The target was a glycosyltransferase from Enterobacter.

Target sequence: MKAFVFVNDNGAAYCRYAKNEIPAQFVYGVSKLEKMGFEVKVGEGRLFKDLVSFWKFKPDLFFMPFLKRKTMLYFILAKIFMFPTKFAGWMHLDVFSPPGSRLKRMIHSLLLPFLQLYVKRIDAIFFLSDKTREEIILSRQLPQDRCHFVPWGGRRIFTPPLLKCAMMIKSFLQGERIGISRQ

Starting minibinder sequence: MNEELLRKGKLPAADIIELVIEAGSVHEIQQIVYSSFPKRSIENFLDLLEAAQESPDENAGQIYMLMADYYDKNIGKFSKEDQKKIDEVIFR

Structure prediction before any mutation:
């Protein structure tokens, strides 16, 4: 199984990990995915390079430690080229919130219907707060069965979300792979 | 009062966590937290990071993840000394 990990704008945490400057638990679970048997490719935080890398890699899983509006581009790419990629990630930011700038608000309005369609089709969305999960499901009419509350356990925040996310994704992918591999 | 202290980056960590616990949406949490981060001294940034780590509240974990995102996006704005201090809090 192949997993592509979306990286925010500069990828500093993964770069620091690759340079032995920080331990593995701070790279949003990449090392845990590898230990669980995923072949993992991590984005560099450069949009066009990462889109090409995603296209060449053709992953079974696209994992978003931070769900961002730009991740919609990867979903569109996967649909155009008919990749059977599953999309899963954490909604730490409200991707539907309008920006402060008048020009950016206008662009946001035009993109909002497409963003709603995209987010509704994400295979799993994880939340650290059940209150905000319920609010987002209601206000944005998201499918309840794909929006998961993963409780915050304090100091060890990267381990519990990663483990639960990986187990859920792996179980879901194994169900799809069992069907596919028998064909 | 809390708005002015928040905007100046001087609102104590406990008060930020209380505001976030009472927040009704992810958007409100984002506004509370991001308006504070650029203005906080390294000491006040570390105090919030520690308070978020220790809080059992669901929204405190969200604060921690937003702080991680801000730090990652703005790593070059932190001196090597400040990065060490942040890492020491995270690693303890």
């Amino acid at each position: 199984m192949k997993a592509f990990v979306f990286v925010n704008d500069n990828g500093a945490a993964y770069c620091r990990y690759a340079k032995n400057e920080i331990p593995a638990q701070f790279v949003y679970g990449v090392s845990k995915l590898e230990k669980m048997g995923f072949e993992v490719k991590v984005g560099e935080g450069r949009l066009f390079k990462d889109l090409v890398s995603f296209w060449k890699f053709k992953p079974d899983l696209f994992f978003m430690p931070f769900l961002k509006r730009k991740t919609m581009l990867y979903f569109i790419l996967a649909k155009i080229f008919m990749f059977p990629t599953k999309f899963a990630g954490w909604m730490h930011l409200d991707v539907f919130s309008p920006p402060g700038s008048r020009l950016k608000r206008m662009i946001h309005s035009l993109l909002l219907p497409f963003l709603q369609l995209y987010v509704k089709r994400i295979d799993a969305i994880f939340f650290l707060s059940d209150k905000t999960r319920e609010e987002i499901i209601l206000s944005r009419q998201l499918p309840q069965d794909r929006c998961h509350f993963v409780p915050w356990g304090g100091r060890r925040i990267f381990t519990p979300p990663l483990l639960k996310c990986a187990m859920m994704i792996k179980s879901f992918l194994q169900g799809e792979r069992i069907g596919i591999s028998r064909q | 009062m809390n708005e002015e202290l928040l905007r100046k980056g001087k609102l104590p960590a406990a008060d930020i966590i209380e505001l976030v616990i009472e927040a009704g949406s992810v958007h409100e949490i984002q506004q509370i937290v991001y308006s504070s981060f650029p203005k906080r001294s390294i000491e006040n940034f570390l105090d919030l990071l520690e308070a978020a780590q220790e809080s059992p509240d669901e929204n405190a974990g969200q604060i921690y993840m937003l702080m991680a995102d801000y730090y990652d996006k703005n790593i070059g704005k932190f001196s090597k000394e400040d990065q060490k201090k942040i890492d020491e809090v995270i690693f303890r």

All structures and binding outcomes described here were computed, and none was measured.

## Design 1: p.Phe91Val

Predicted affinity after p.Phe91Val stood about level with that of the parent, meaning the best design so far, here the starting sequence. In binder helix 6, Phe91 had rested against target Ile22, Pro23 and Phe26. The smaller valine kept only Pro23, but its backbone and that of binder Val89 formed hydrogen bonds to target Arg155, which may have offset the lost packing. The parent was retained.

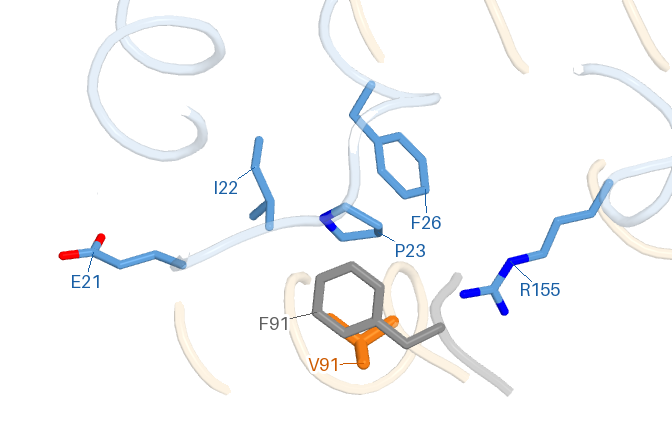
The p.Phe91Val site, with the old side chain in gray, the new one in orange, and target residues including Ile22, Pro23, Phe26 and Arg155 in blue. Only one of the repeated predictions is pictured each time, with dashes for its possible hydrogen bonds; only those that persist from model to model count as bonds in the text.

## Design 2: p.Gly24Lys

As a variant of the parent, p.Gly24Lys was a stronger predicted binder. This binder loop position only grazed target Lys131 and Glu135, and lysine added no more than a brush with Thr132. Nearby, however, binder Ser25 and His27 gained contacts with target Glu135 and Asp94, respectively, so the benefit may have come indirectly, from a better seated loop. This design became the parent.

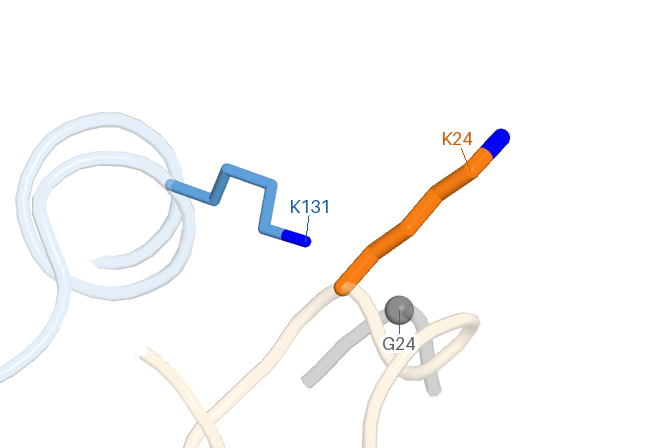
The p.Gly24Lys substitution beside target Lys131.

## Design 3: p.Ile90Leu

The computed affinity of the p.Ile90Leu variant, set against the parent, came out far ahead. Both side chains lay against target Phe26 from binder helix 6, so the contacts did not explain the gain. Leucine branches farther from the backbone and generally suits a helix better than isoleucine, which may have contributed. The substitution was carried forward.

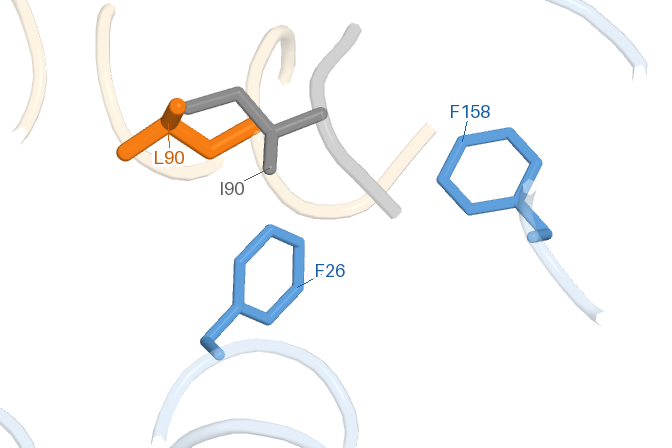
The p.Ile90Leu substitution with target Phe26 and Phe158.

## Design 4: p.Glu58Pro and p.Phe91Ala

Modelled affinity after p.Glu58Pro and p.Phe91Ala stood far below that of the parent, and no reliable complex emerged. Binder Glu58 had touched target Ser129, Lys131 and Phe149 and hydrogen-bonded to the Asp130 backbone, while binder Phe91 had covered target Pro23 and Phe26. Proline could not supply that bond, and alanine offered little nonpolar surface, but their separate costs were unknown. Neither was kept.

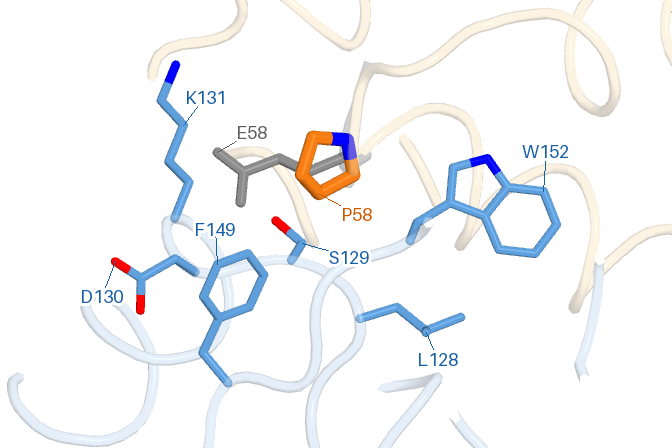
The p.Glu58Pro substitution near target Ser129, Asp130, Lys131 and Phe149.

## Design 5: p.Tyr34Glu and p.Ile75Thr

The variant carrying p.Tyr34Glu and p.Ile75Thr was a much weaker predicted binder than the parent and could not be placed on the target with confidence. Binder Tyr34 in helix 3 had leaned on target Leu93, and binder Ile75 in helix 5 on target Ala12. Both substitutions put more polar groups opposite nonpolar partners, so either could have been responsible. Both were dropped.

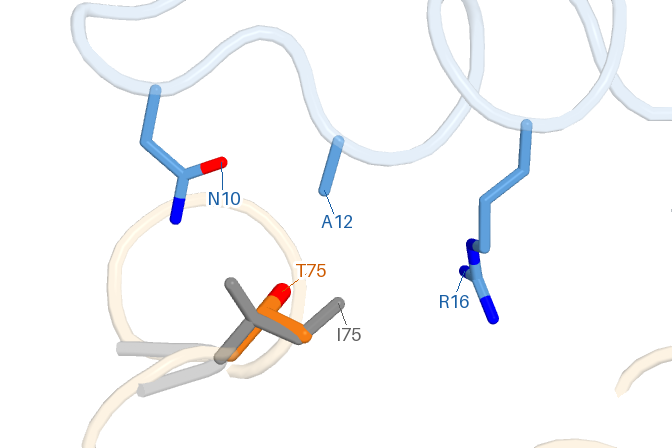
The p.Ile75Thr substitution with target Asn10, Ala12 and Arg16.

## Design 6: p.Val26Asp

Set against the parent, the p.Val26Asp variant came out far behind in predicted affinity, with no dependable bound structure. Val26, in binder helix 3, had nestled against target Leu93, Asp94 and Thr132. A carboxylate there would probably have been costly to strip of water and repelled by target Asp94. Valine stayed.

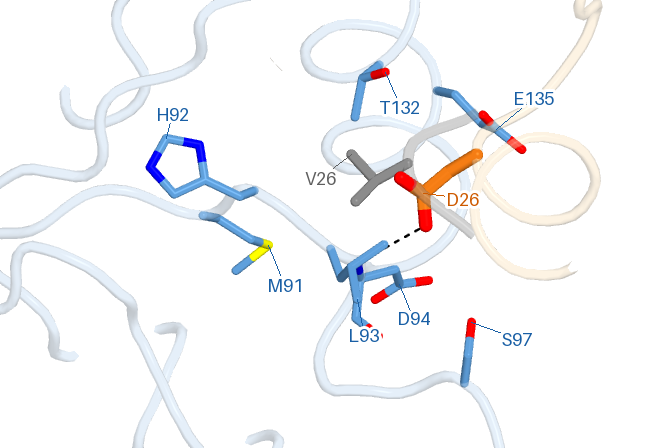
The p.Val26Asp substitution among target Leu93, Asp94 and Thr132.

## Design 7: p.Glu58Asp and p.Met65Phe

Expected affinity after p.Glu58Asp and p.Met65Phe, both in binder helix 5, stood below that of the parent. The shorter Asp58 still touched target Ser129 and Phe149 and added Pro151, but lost the hydrogen bond to the Asp130 backbone. Binder Phe65 kept target Phe66 and His92 while trading Tyr28 and Trp152 for Leu128 and Phe158. Either the missing bond or the repacking could have mattered, and the pair was discarded.

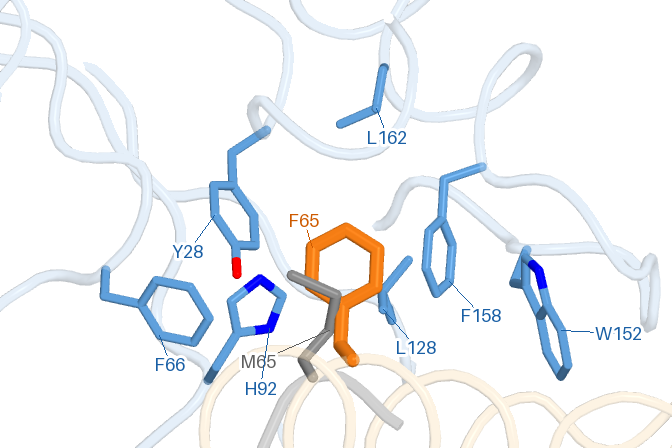
The p.Met65Phe substitution with target Tyr28, Phe66, His92, Leu128, Trp152 and Phe158.

## Design 8: p.Asn59Gln

As a variant of the parent, p.Asn59Gln was modelled as a weaker binder. Asn59, in binder helix 5, had hydrogen-bonded to target Ser129, whereas glutamine only skimmed Ser129, Lys131 and Thr132. The extra methylene probably moved the amide out of position, and a new backbone bond from binder Ala23 to target Lys131 did not make up the difference. Asparagine was retained.

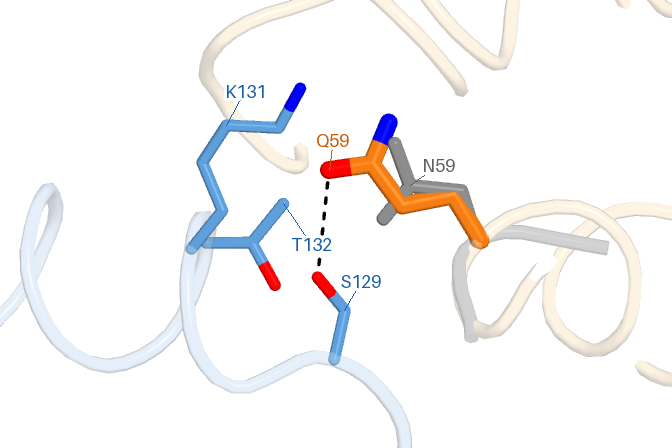
The p.Asn59Gln substitution near target Ser129, Lys131 and Thr132.

## Design 9: p.Lys73Glu

The predicted affinity of the p.Lys73Glu variant came out behind that of the parent. Lys73, in binder helix 5, had touched target Asp9 while sitting near the like-charged Lys68 of the target. Glutamate formed a salt bridge with Lys68, met target Asn8 and made a backbone hydrogen bond to Asn10, but lost Asp9. Placing a negative charge near that aspartate may have outweighed the new bridge. The parent was unchanged.

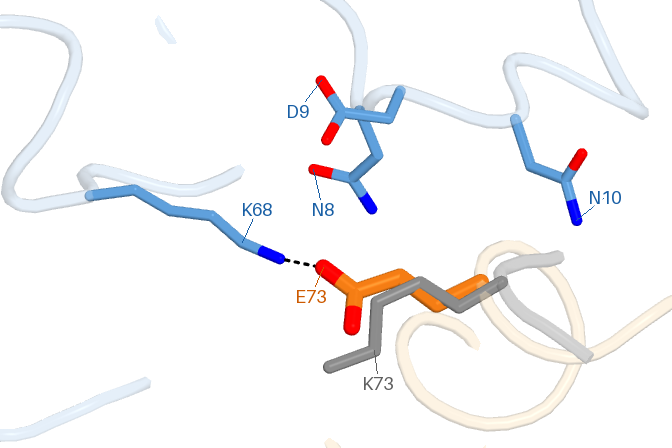
The p.Lys73Glu substitution with target Asn8, Asp9, Asn10 and Lys68.

## Design 10: p.Glu54Thr and p.Glu58Met

Computed affinity after p.Glu54Thr and p.Glu58Met stood far below that of the parent, and the binding mode was uncertain. Glu54, in binder helix 4, had formed a salt bridge with target Arg155, and binder Glu58 had bonded to the backbone of target Asp130. Removing both carboxylates probably released two polar anchors, although neither loss was isolated. The design was set aside.

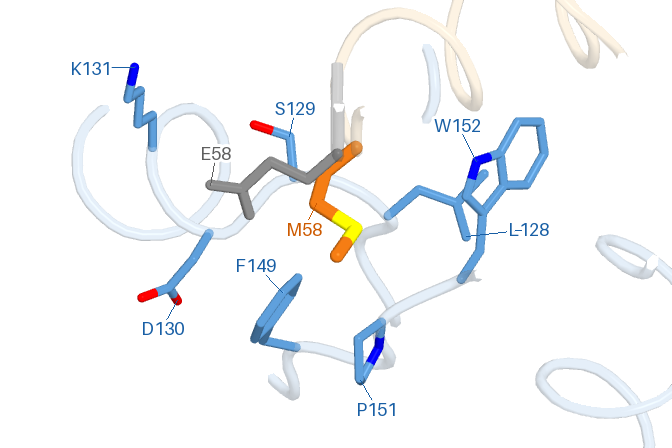
The p.Glu58Met substitution beside target Ser129, Asp130, Lys131 and Phe149.

## Design 11: p.Gln62Tyr and p.Ala68Phe

The variant carrying p.Gln62Tyr and p.Ala68Phe, both in binder helix 5, was a stronger predicted binder than the parent. Gln62 had touched target His92 and hydrogen-bonded to its backbone. Tyrosine gave up that bond but spread across target His92, Leu128, Ser129 and Thr132, bonding to Thr132 and the Leu128 backbone.

Binder Ala68 had scarcely reached target Tyr28, whereas phenylalanine met Ile22, Phe26 and Tyr28, a largely nonpolar patch suited to an aromatic ring. Target Tyr28 also gained a hydrogen bond with binder Asp72 and lost contact with binder Met65. Both rings plausibly filled underused space, but neither could be credited alone. This design became the parent.

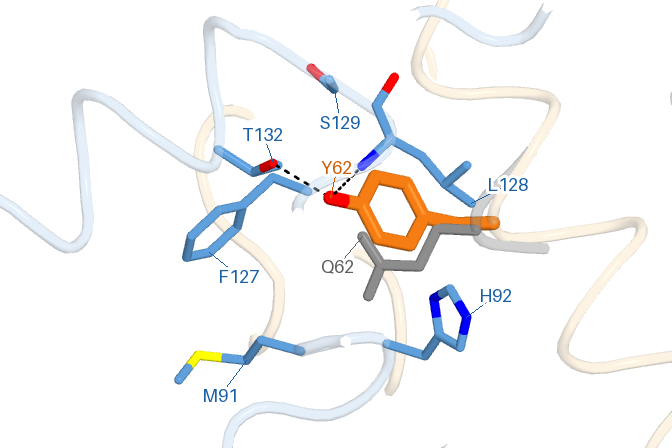
The p.Gln62Tyr substitution among target His92, Leu128, Ser129 and Thr132.

## Design 12: p.Val26Arg

The modelled affinity of the p.Val26Arg variant, set against the parent, came out far behind, and no trustworthy complex was obtained. Arginine brought a long, charged chain to where binder Val26 had fitted against target Leu93, Asp94 and Thr132. Since aspartate had also fared badly, the site appeared to favor a compact nonpolar residue over either charge. Valine was kept.

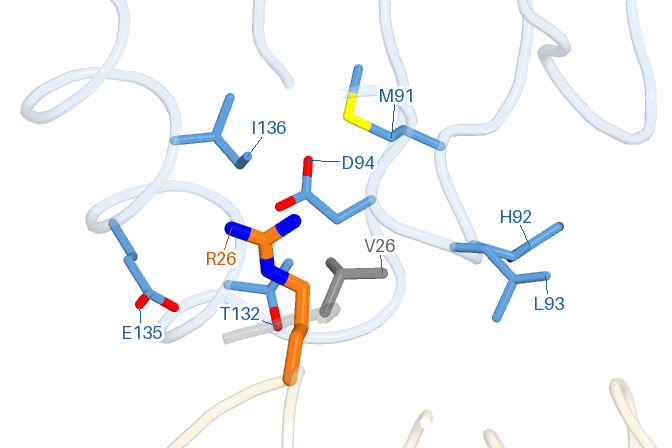
The p.Val26Arg substitution with target Leu93, Asp94, Thr132 and Glu135.

## Design 13: p.Tyr34Val and p.Leu66Gln

Predicted affinity after p.Tyr34Val and p.Leu66Gln stood far below that of the parent. Both binder positions still touched target Leu93, but one side chain was now smaller and the other polar. Binder Val26 also lost Leu93 and met target Glu135 and Ile136, while binder Ile21 lost its backbone bond to target Lys131. Together the substitutions seemed to loosen the nonpolar cluster around Leu93, and neither was adopted.

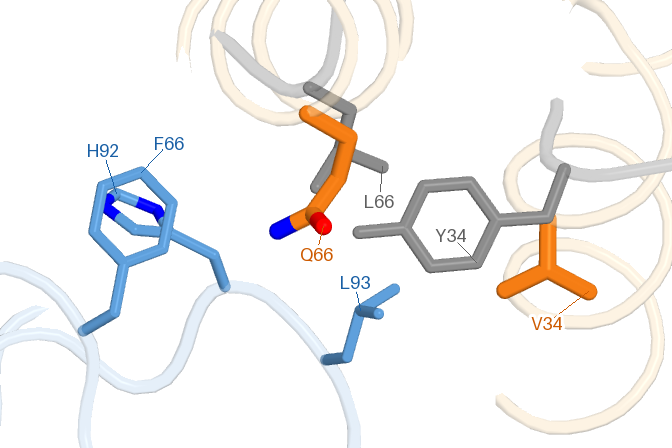
The p.Leu66Gln and p.Tyr34Val substitutions around target Phe66, His92 and Leu93.

## Design 14: p.Met65Phe

As a variant of the parent, p.Met65Phe alone was expected to be a much weaker binder. The ring kept methionine's contacts with target Phe66, His92 and Phe158 and added Tyr28. However, binder Tyr62 lost target Ser129 and switched its backbone partner from Leu128 to His92, and binder His27 lost its packing against target Asp94. A rigid ring probably fitted less well than flexible methionine, consistent with design 7. Methionine remained.

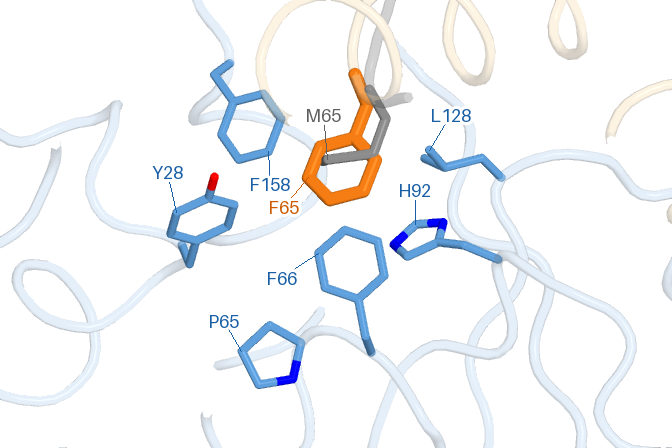
The p.Met65Phe substitution near target Tyr28, Phe66, His92 and Phe158.

## Design 15: p.Asn59Thr

Set against the parent, the p.Asn59Thr variant came out far behind in computed affinity. Threonine lost the hydrogen bond to target Ser129 and made only glancing contact with Ser129 and Lys131. Binder Ala23 again gained a backbone bond to target Lys131 without rescuing the design. With both a longer and a shorter polar residue missing Ser129, asparagine's reach appeared to matter, and it was kept.

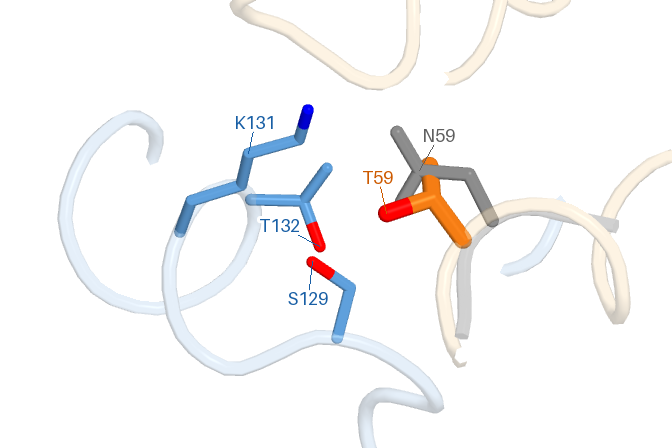
The p.Asn59Thr substitution with target Ser129, Lys131 and Thr132.

## Design 16: p.Ile21Leu and p.Glu58Ala

Modelled affinity after p.Ile21Leu and p.Glu58Ala stood below that of the parent. In binder helix 2, leucine preserved the backbone hydrogen bond to target Lys131. Binder Ala58 kept target Ser129 but lost Phe149 and the bond to the Asp130 backbone. The visible losses thus lay at position 58, although a cost from leucine could not be excluded. Neither was carried forward.

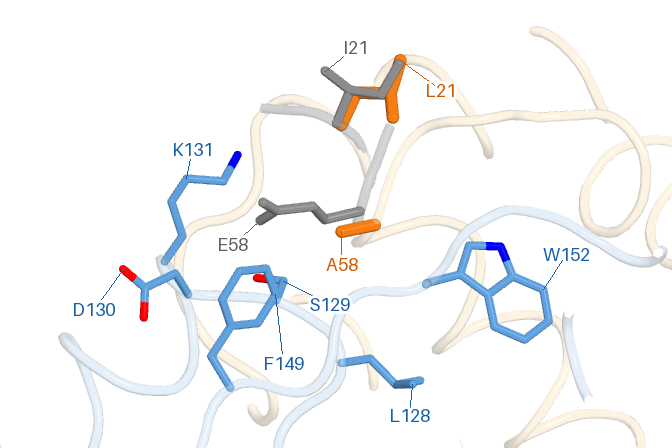
The p.Glu58Ala and p.Ile21Leu substitutions with target Ser129, Asp130, Lys131 and Phe149.

## Design 17: p.Gly61Tyr

As a variant of the parent, p.Gly61Tyr was a far weaker predicted binder. Gly61, in binder helix 5, had made only marginal contact with target Leu128 and Trp152. Tyrosine lay against Trp152 and hydrogen-bonded to it, but binder Tyr64 lost its own contact with that tryptophan. The added ring may have competed with its neighbor for limited room. Glycine stayed.

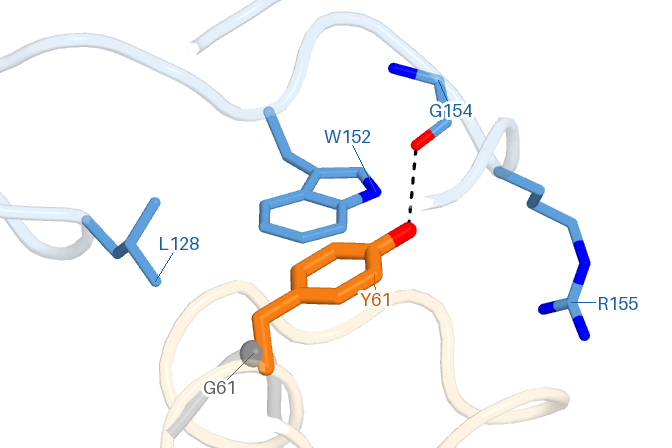
The p.Gly61Tyr substitution beside target Leu128 and Trp152.

## Design 18: p.Asp69Met

The expected affinity of the p.Asp69Met variant, set against the parent, came out far behind. In binder helix 5, methionine still touched target Phe66 but lost aspartate's hydrogen bond to target Tyr28. Farther away, binder Ser25 lost target Glu135, and binder His27 and Gln30 lost interactions with target Asp94. This suggested that Asp69 helped to position the binder as a whole, and the parent was retained.

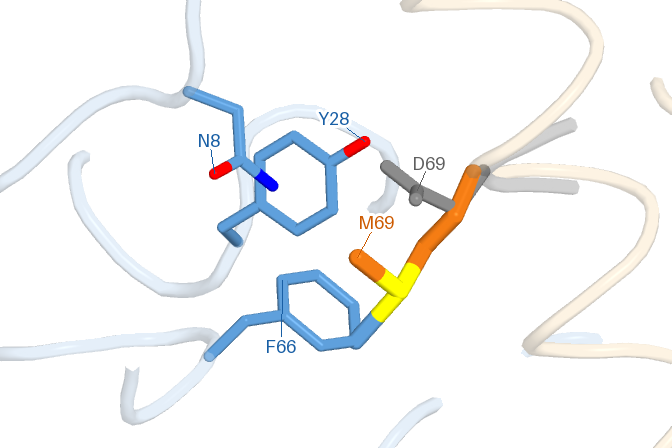
The p.Asp69Met substitution with target Asn8, Tyr28 and Phe66.

## The best design and what the target favored

Design 11 was the best overall, carrying p.Gly24Lys, p.Gln62Tyr, p.Ala68Phe and p.Ile90Leu. Its predicted binding ranked far above that of the starting sequence, and its interface was modelled with confidence.

Final minibinder sequence: MNEELLRKGKLPAADIIELVIEAKSVHEIQQIVYSSFPKRSIENFLDLLEAAQESPDENAGYIYMLMFDYYDKNIGKFSKEDQKKIDEVLFR

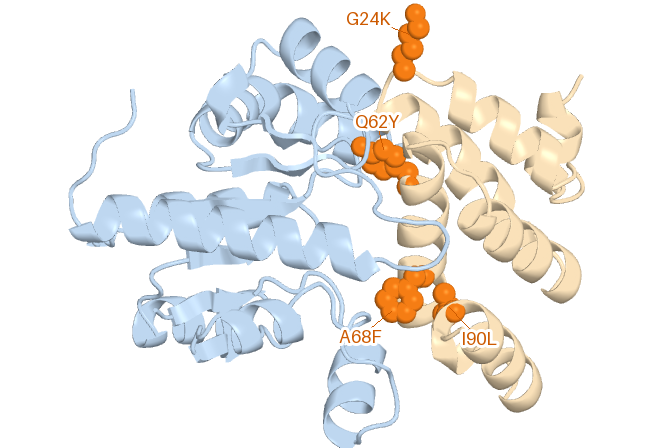
The whole final complex, with the target in pale blue, the binder in pale orange and the side chains that differ from the start as orange spheres.

The predictions favored an interface centered on binder helix 5. Aromatic residues at positions 62 and 68, tested only together, served it well: Tyr62 combined packing with hydrogen bonds at target Leu128 and Thr132, and Phe68 covered target Ile22, Phe26 and Tyr28. Between them, the binder did better with flexible Met65 than with a ring. The same helix called for polar side chains of the proper reach, with Asn59 bonding to target Ser129 and Asp69 to target Tyr28. Binder Glu58, at the backbone of target Asp130, probably belonged in this group, although it was never changed alone.

On the flanks, the predictions favored compact, nonpolar Val26 in the binder, joined by Tyr34 and Leu66 around target Leu93, though the evidence for those two came from paired substitutions. They also preferred leucine at binder position 90, against target Phe26, and lysine over glycine at loop position 24. Binder position 91 tolerated valine.

The changes to avoid in the binder, by these predictions, were a charge of either sign at position 26, a bulky ring at 61 or 65, a charge reversal at 73, and loss of the hydrogen bonds at 59 and 69. A new salt bridge or aromatic contact did not by itself improve predicted binding, and had to be weighed against the interactions it displaced.